Mutations in a minibinder against a MoaD/ThiS family protein

Target, a MoaD/ThiS family protein or one domain of it: MRIRLLGSLKVYSGKEELVIKIDGKVKLRDLLVSLVKLEPSLSRAIEADGRVKPGYLVFINDADYMVYQGLDTEVSDEDIITLMPISHGGSPRHM

Starting binder: ELEEIKRYIRLLSRQIEQVEKVLRRGEKGSPASKKARALLRILESKRKRLIEYRDYVEEALAAAA

The two are predicted to dock like this:
């Protein structure tokens, strides 16, 4: 499975993508939790429980994850996940 | 990075069009229409912010040229 990191997520992680292997189907929530453990800089976009922070986009292939089942969407090894900020500077609104 | 932003703007636009078709074909006030309308607002908000991001990046590139 390819996880593409765009914008500030690429800058902070130092990576354009993460490649992991998954067997069968997993919920997007569980995948995102695992990704933060693998790449801690993703905590900028993803809560510890897998929720996506405001200001970030998560696509499953060609559609926003909310088009499917949200965080309960099942994904498999052939899917491509894309993480990116949706605002300039790559950062969400900071206080 | 600009080309990726433009690609995702186009993808969001396609999804918005599909949700709008669902709303036009569905019964007003149904639970399905309410969920589709909420999804539409989410997608439109994301697209708007991504367009602003595109404009910012284009401006920055133009200033650097």
């Amino acid at each position: 499975m390819r996880i593409r990191l765009l914008g500030s997520l690429k800058v902070y992680s130092g990576k354009e993508e993460l490649v992991i292997k998954i067997d069968g189907k997993v919920k997007l929530r569980d995948l995102l939790v695992s990704l933060v453990k693998l790449e801690p800089s993703l905590s900028r976009a993803i809560e510890a429980d897998g929720r996506v922070k405001p200001g970030y986009l998560v696509f499953i292939n060609d559609a926003d994850y909310m088009v499917y089942q949200g965080l309960d969407t099942e994904v498999s090894d052939e899917d491509i996940i894309t993480l990116m900020p949706i605002s300039h500077g790559g950062s969400p609104r900071h206080m | 990075e600009l080309e990726e932003i433009k690609r995702y703007i186009r993808l969001l636009s396609r999804q918005i069009e599909q949700v709008e078709k669902v709303l036009r074909r569905g019964e007003k006030g149904s639970p399905a229409s309410k969920k589709a309308r909420a999804l539409l607002r989410i997608l439109e908000s994301k697209r708007k912010r991504l367009i602003e991001y595109r404009d910012y990046v284009e401006e920055a590139l133009a200033a650097a040229a």

All structures and binding effects described here are predicted by computation rather than measured in the laboratory.

Mutant 1. With L50Q, written here as L50->Q, the binder is predicted to bind the target far less avidly. In the starting design, which is the running best, L50 of helix 2 packs against target I86. Glutamine gives up this contact, and the hydrogen bond that appears with I86 involves only the two backbones. A polar amide probably cannot replace leucine against a hydrophobic neighbor.

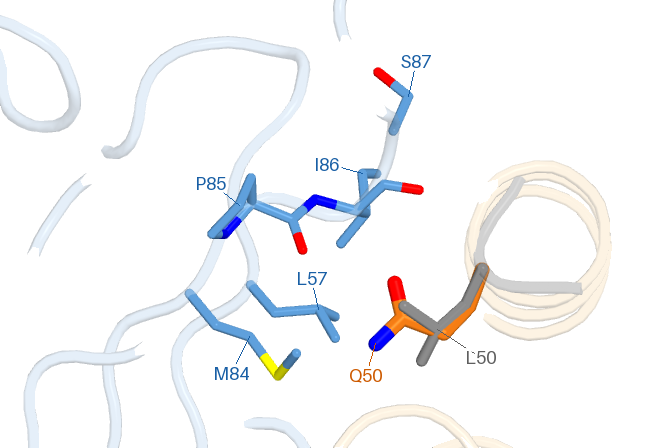
L50->Q near target L57, M84 and I86, with the old side chain gray, the new one orange and target residues blue. Each close-up shows one of several predicted models, with close polar atoms joined by dashes; only those that persist from model to model count as bonds in the text.

Mutant 2. Introducing Y53->F leaves predicted affinity about unchanged. Both rings lie against the target loop at P85, I86, S87 and H88, so the hydroxyl of this helix 2 tyrosine appears dispensable. Elsewhere, binder Q15 gains hydrogen bonds to the backbone of target D62 and D64, with no net benefit.

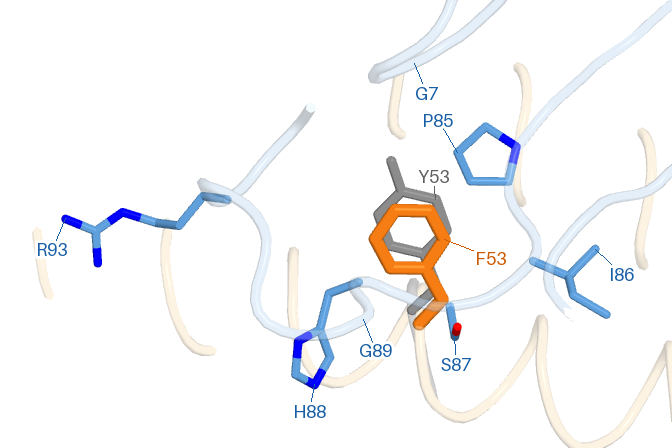
Y53->F beside target P85, I86, S87 and H88.

Mutant 3. For R7->H, the predicted change in binding is essentially none. R7, in binder helix 1, forms a salt bridge with target D62 but also lies near the positively charged target R4. Histidine makes no lasting contact, so attraction and repulsion may be lost together. The Q15 hydrogen bonds appear again.

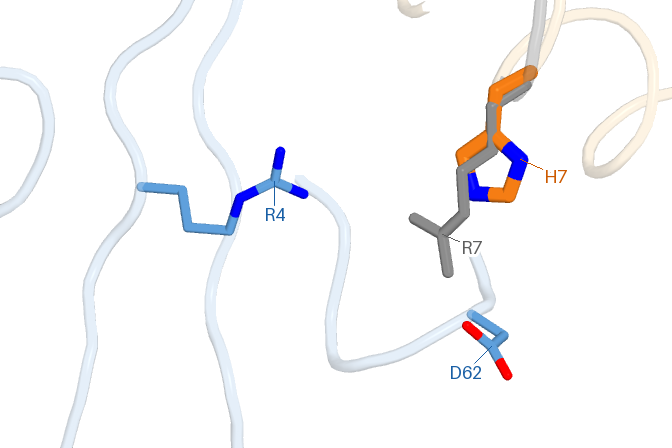
R7->H with target R4 and D62.

Mutant 4. The modelled grip of the L11->V, Y53->F double mutant neither tightens nor loosens appreciably. Valine preserves the helix 1 contacts of leucine with target F59 and D62. F53 now touches only target I86, which binder K46 no longer reaches, while binder Q15 bonds to the target D64 backbone. Small gains and losses may offset each other.

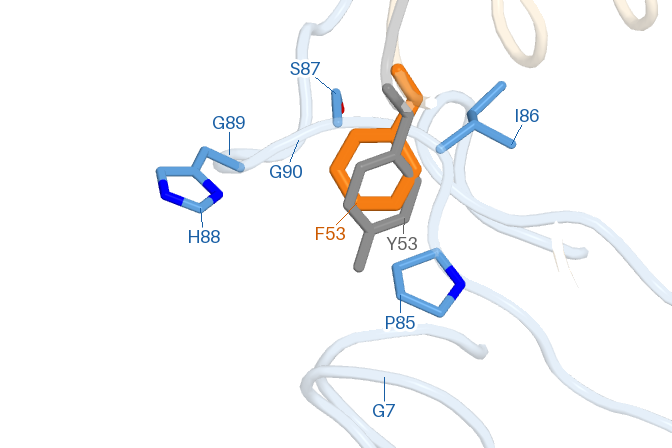
Y53->F in the double mutant, near target P85, I86, S87 and H88.

Mutant 5. Applied to the running best, L39->M is predicted to disfavor binding. L39, in helix 2, rests on target M66 and V67, whereas methionine retains only V67. Branched leucine may fit this hydrophobic patch better than a flexible, linear chain. The Q15 hydrogen bonds recur but do not make up the loss.

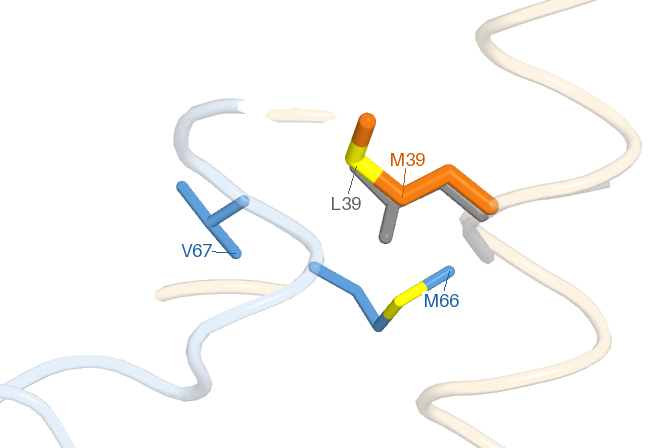
L39->M beside target M66 and V67.

Mutant 6. Q15->M registers as roughly neutral for predicted affinity. Glutamine at this helix 1 position packs against target A63 and V67, and methionine extends the contact to F59 and D64. The site evidently tolerates a nonpolar chain, but broader contact alone brings no gain.

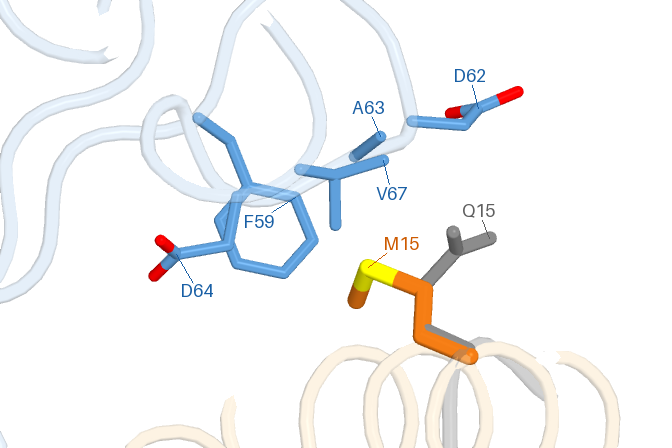
Q15->M among target F59, A63, D64 and V67.

Mutant 7. With E4->T and Q15->A, the binder is expected to bind far less avidly. E4, in helix 1, forms a salt bridge with target R4 and packs against L6; the shorter, uncharged threonine only grazes them. A15 loses target A63 and scarcely reaches V67. Both mutations remove contacts, and their shares of the loss cannot be separated.

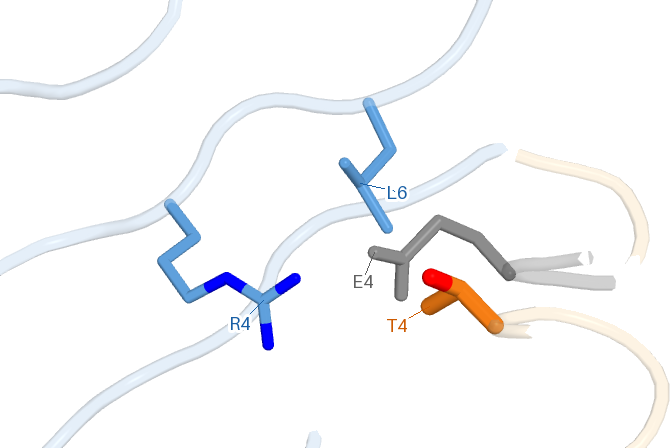
E4->T with target R4 and L6.

Mutant 8. Introducing L43->R sharply decreases predicted affinity. L43, in helix 2, packs against target D64 and V67, and with arginine the binder cannot be placed reliably on the target. Although the acidic D64 might seem a good partner, a long, charged side chain probably fits poorly in the space leucine fills.

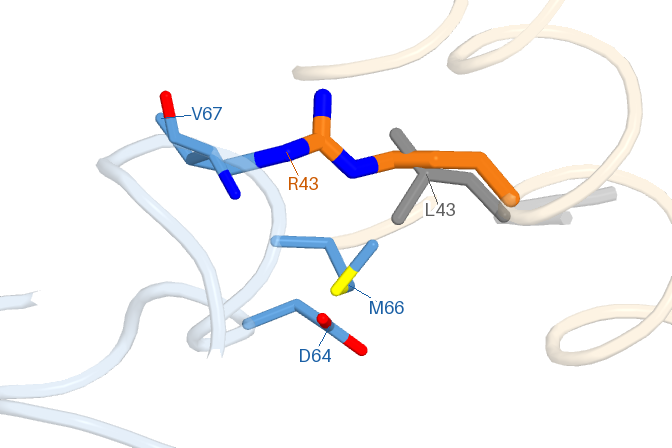
L43->R near target D64, M66 and V67.

Mutant 9. For E1->M with Q15->N, predicted binding moves upward. At the binder's N terminus, glutamate only brushes target G7, whereas methionine packs against L6 and G7. N15 keeps the contacts with target A63 and V67 and hydrogen bonds to the backbone of D62 and D64. Binder R7 loses its salt bridge, and binder L39 loses target V67. Added nonpolar packing and a shorter amide are both plausible causes, but neither is tested alone, and Q15 makes similar bonds in mutants that gain nothing. Both mutations enter the running best.

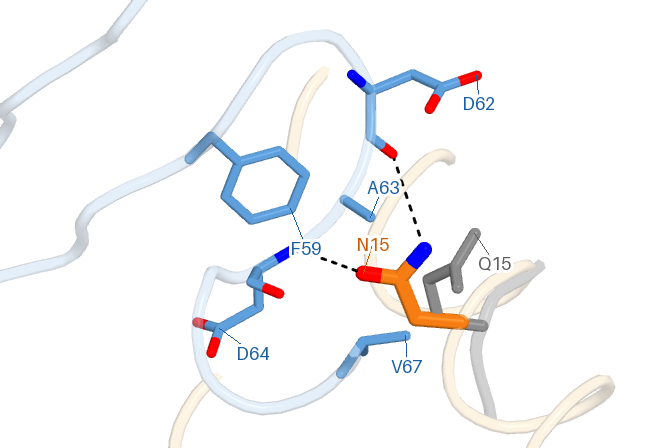
Q15->N with target D62, A63, D64 and V67.

Mutant 10. The modelled grip of the Y8->E, L12->K mutant loosens greatly. In helix 1 of the running best, Y8 hydrogen bonds to target R4 and T82 and packs against L57, F59, T82 and M84, while L12 rests on F59. The mutant has no dependable binding geometry. Placing charges on this largely hydrophobic strand surface is the likely cause, though either mutation could be responsible.

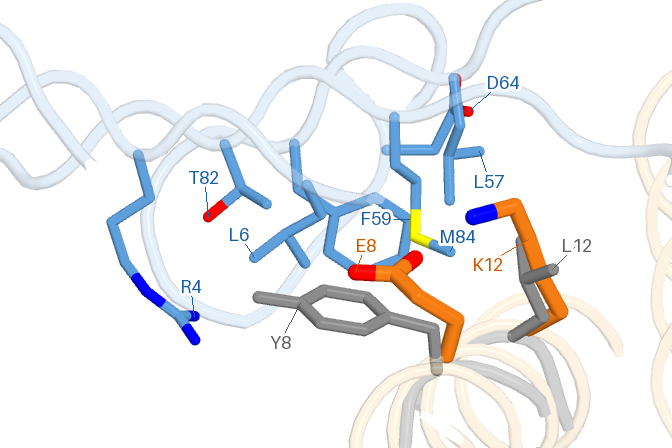
Y8->E and L12->K, overlaid on the earlier design's pose, near target R4, L57, F59, T82 and M84.

Mutant 11. Applied to the running best, K46->L is computed to disfavor binding. K46, in helix 2, packs against target D64 and I86 and forms a salt bridge with D64. Leucine makes only glancing contact with either, suggesting that the site needs lysine's reach and charge. Binder M1 also loses target L6, and binder Y8 loses target L57.

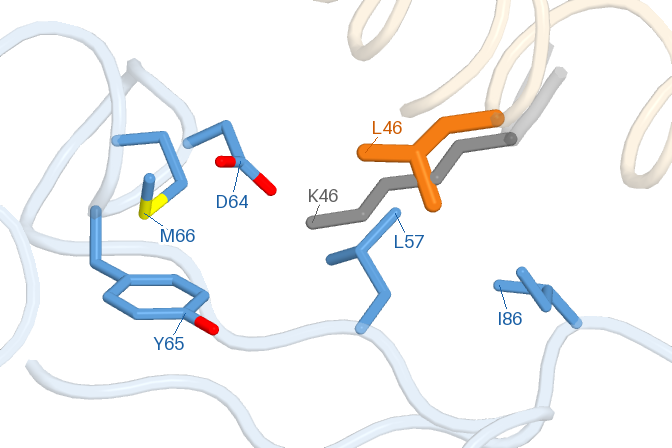
K46->L near target L57, D64 and I86.

Mutant 12. Y56->F shows little effect on predicted affinity. Y56, in helix 2, touches target H88 and M95, and phenylalanine keeps only H88. Neither the hydroxyl nor the contact with the target's last residue seems to contribute much.

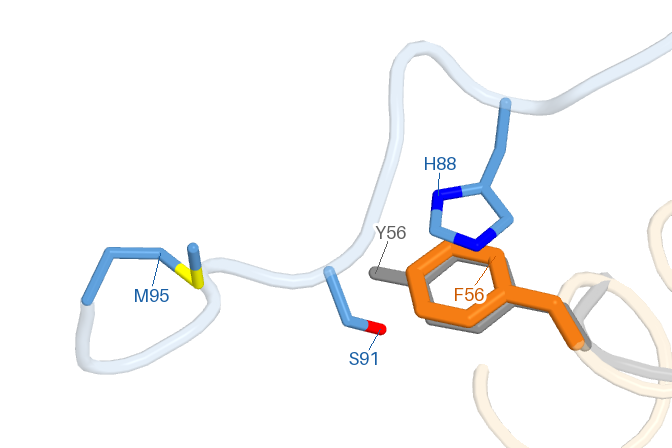
Y56->F with target H88 and M95.

Mutant 13. With L11->V, the binder is predicted to bind more avidly. Valine touches target F59 and D62 just as leucine does, so the contact changes lie elsewhere. Binder R7 regains its salt bridge with target D62, and binder K46 and L50 reach target L57. Meanwhile binder Y8 leaves L57, and N15 loses its bond to the D62 backbone. The smaller side chain may let the helices settle differently. The same mutation gives no gain in mutant 4, which carries F53 and lacks M1 and N15, so context appears to matter. V11 joins the running best.

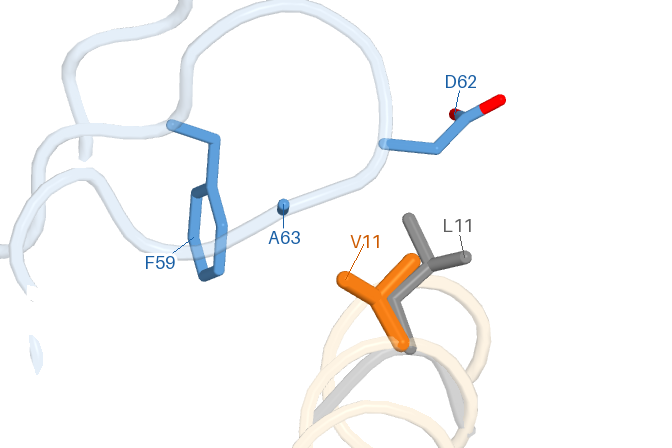
L11->V beside target F59, D62 and A63.

Mutant 14. Introducing L50->K greatly decreases predicted affinity. L50 now packs against target L57 and I86. Lysine keeps I86 and hydrogen bonds to the backbone of P85 and I86, but loses L57. Binder M1 also loses target L6 and G7, and the R7 salt bridge breaks. As with glutamine, hydrogen bonding seems a poor exchange for hydrophobic packing here.

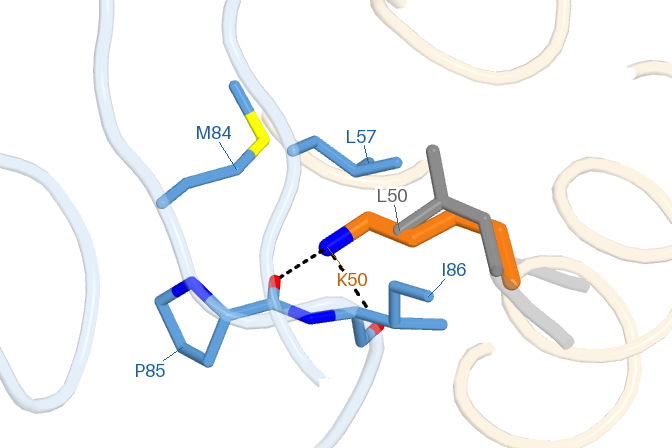
L50->K near target L57, P85 and I86.

Mutant 15. For Y53->M with A64->L, predicted binding moves downward. Methionine retains only I86 of the target loop from P85 to H88. Binder K46 loses target I86, although binder I5 and L50 gain target M84. Binder position 64, at the end of helix 2, has no persistent target contact in either form. Loss of the ring is thus the likelier cause, though it is not isolated.

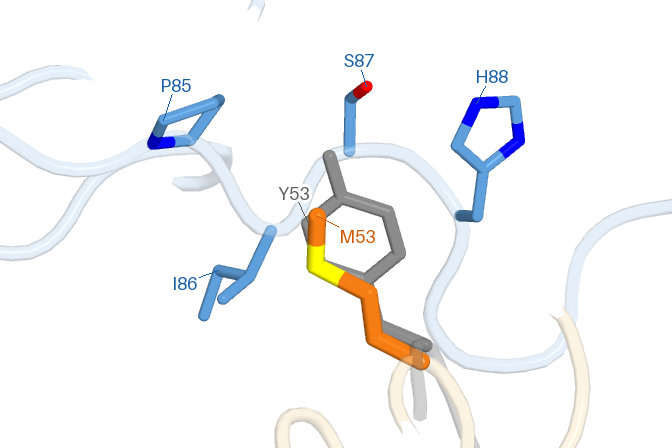
Y53->M beside target P85, I86, S87 and H88.

Mutant 16. The modelled grip of the Y8->Q, N15->H mutant loosens severely, and its position on the target becomes uncertain. Glutamine can hydrogen bond but has no ring to cover target F59, T82 and M84 as Y8 does. Histidine is bulkier than N15, which fits against target A63 and V67 and bonds to the D64 backbone. Either change could disrupt the interface.

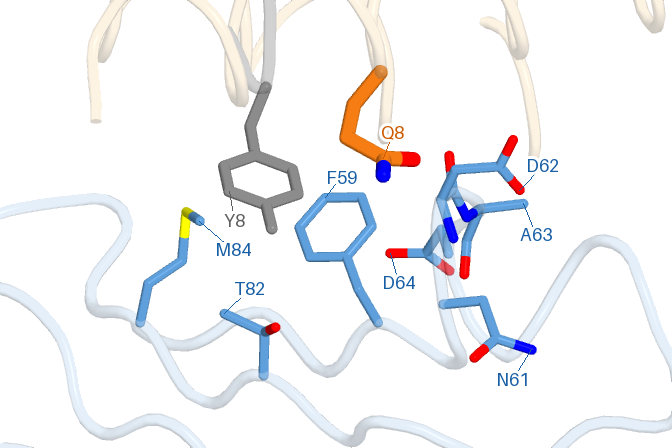
Y8->Q near target F59, T82 and M84.

Mutant 17. Applied to the running best, Y8->V with A64->Y is predicted to disfavor binding strongly. V8 still touches target F59 and M84 but loses the packing on T82 and the hydrogen bonds to R4 and T82. Binder L12 gains target L57, while the M1 contacts and R7 salt bridge disappear. Binder position 64 again has no stable target contact, which suggests, without proving, that a small hydrophobic residue cannot replace Y8.

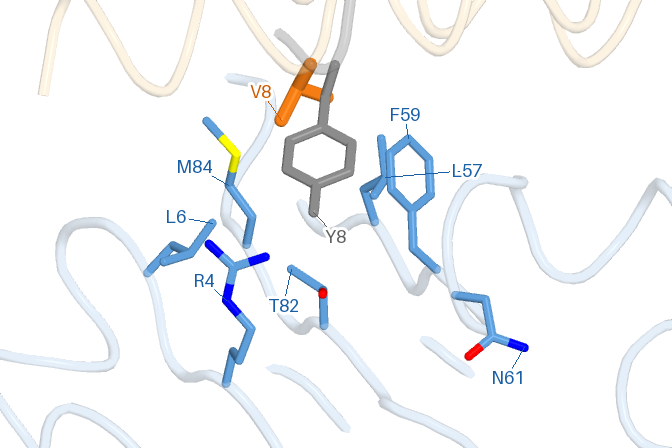
Y8->V near target R4, F59, T82 and M84.

Mutant 18. L12->W registers as a large loss of predicted affinity. L12 packs against target F59, and the tryptophan mutant yields no trustworthy arrangement on the target. The indole is largely hydrophobic but probably too big for this space.

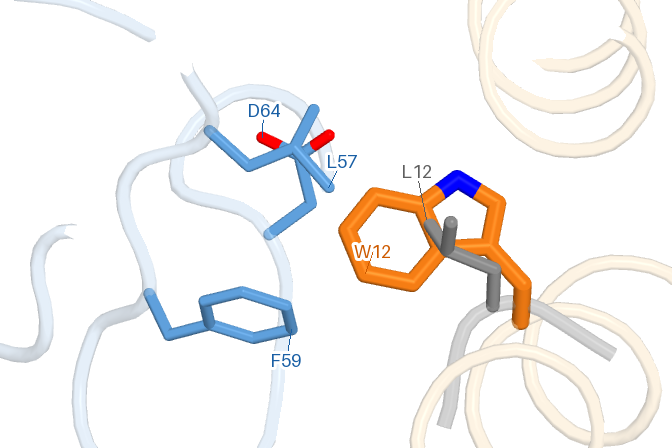
L12->W near target L57, F59 and D64.

Mutant 19. With Y56->T, the binder is expected to bind about as before. Threonine keeps the contact with target H88 that tyrosine makes. Together with the phenylalanine result, this suggests a permissive position that needs no ring.

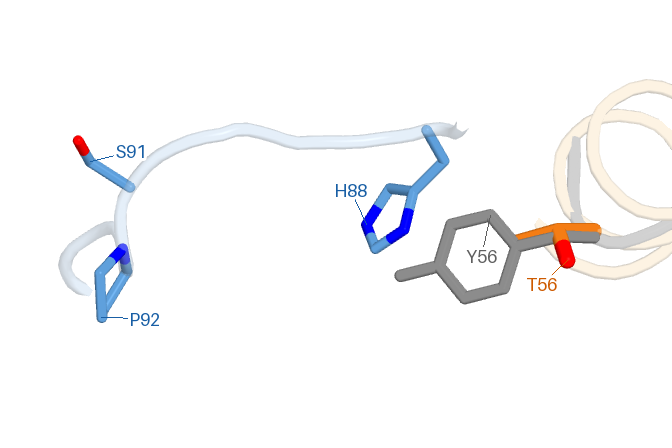
Y56->T with target H88, S91 and P92.

The best design overall is mutant 13, which carries E1->M, L11->V and Q15->N. It is predicted to bind far better than the starting design, and its interface is modelled with confidence.

Final binder: MLEEIKRYIRVLSRNIEQVEKVLRRGEKGSPASKKARALLRILESKRKRLIEYRDYVEEALAAAA

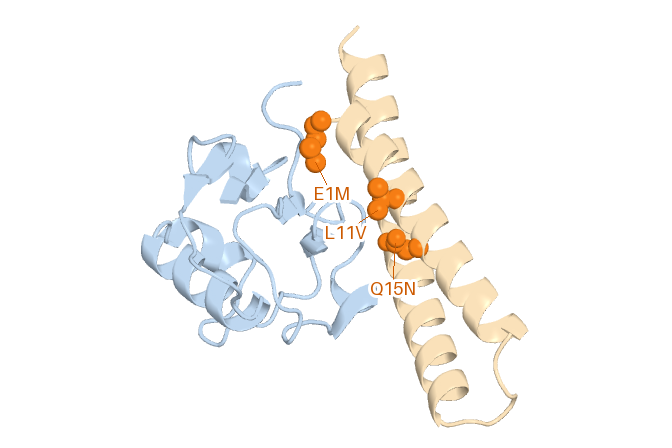
The final complex, with the target pale blue, the binder pale orange and side chains that differ from the start as orange spheres.

The predictions favor well-fitted hydrophobic side chains over the target's strand surface. Binder Y8 covers target F59, T82 and M84 while hydrogen bonding to R4 and T82, and every mutant that replaces it fares much worse, though always alongside a second mutation. Leucine is preferred at binder positions 12 (against target F59), 39 (M66), 43 (D64 and V67) and 50 (L57 and I86). Valine suits position 11 in the presence of M1 and N15. An aromatic ring at binder position 53 appears to suit the target loop from P85 to H88.

Among polar contacts, the predictions favor binder K46 paired with target D64 and, less certainly, binder E4 paired with target R4. Binder N15, bonded to the target D64 backbone, and M1, against target L6 and G7, are supported only as a pair. Binder positions 7 and 56 tolerate the substitutions tried. The changes to avoid are polar or charged residues in place of the interface leucines, excess bulk at position 12, and shorter side chains that give up a salt bridge to target R4 from position 4 or to target D64 from position 46.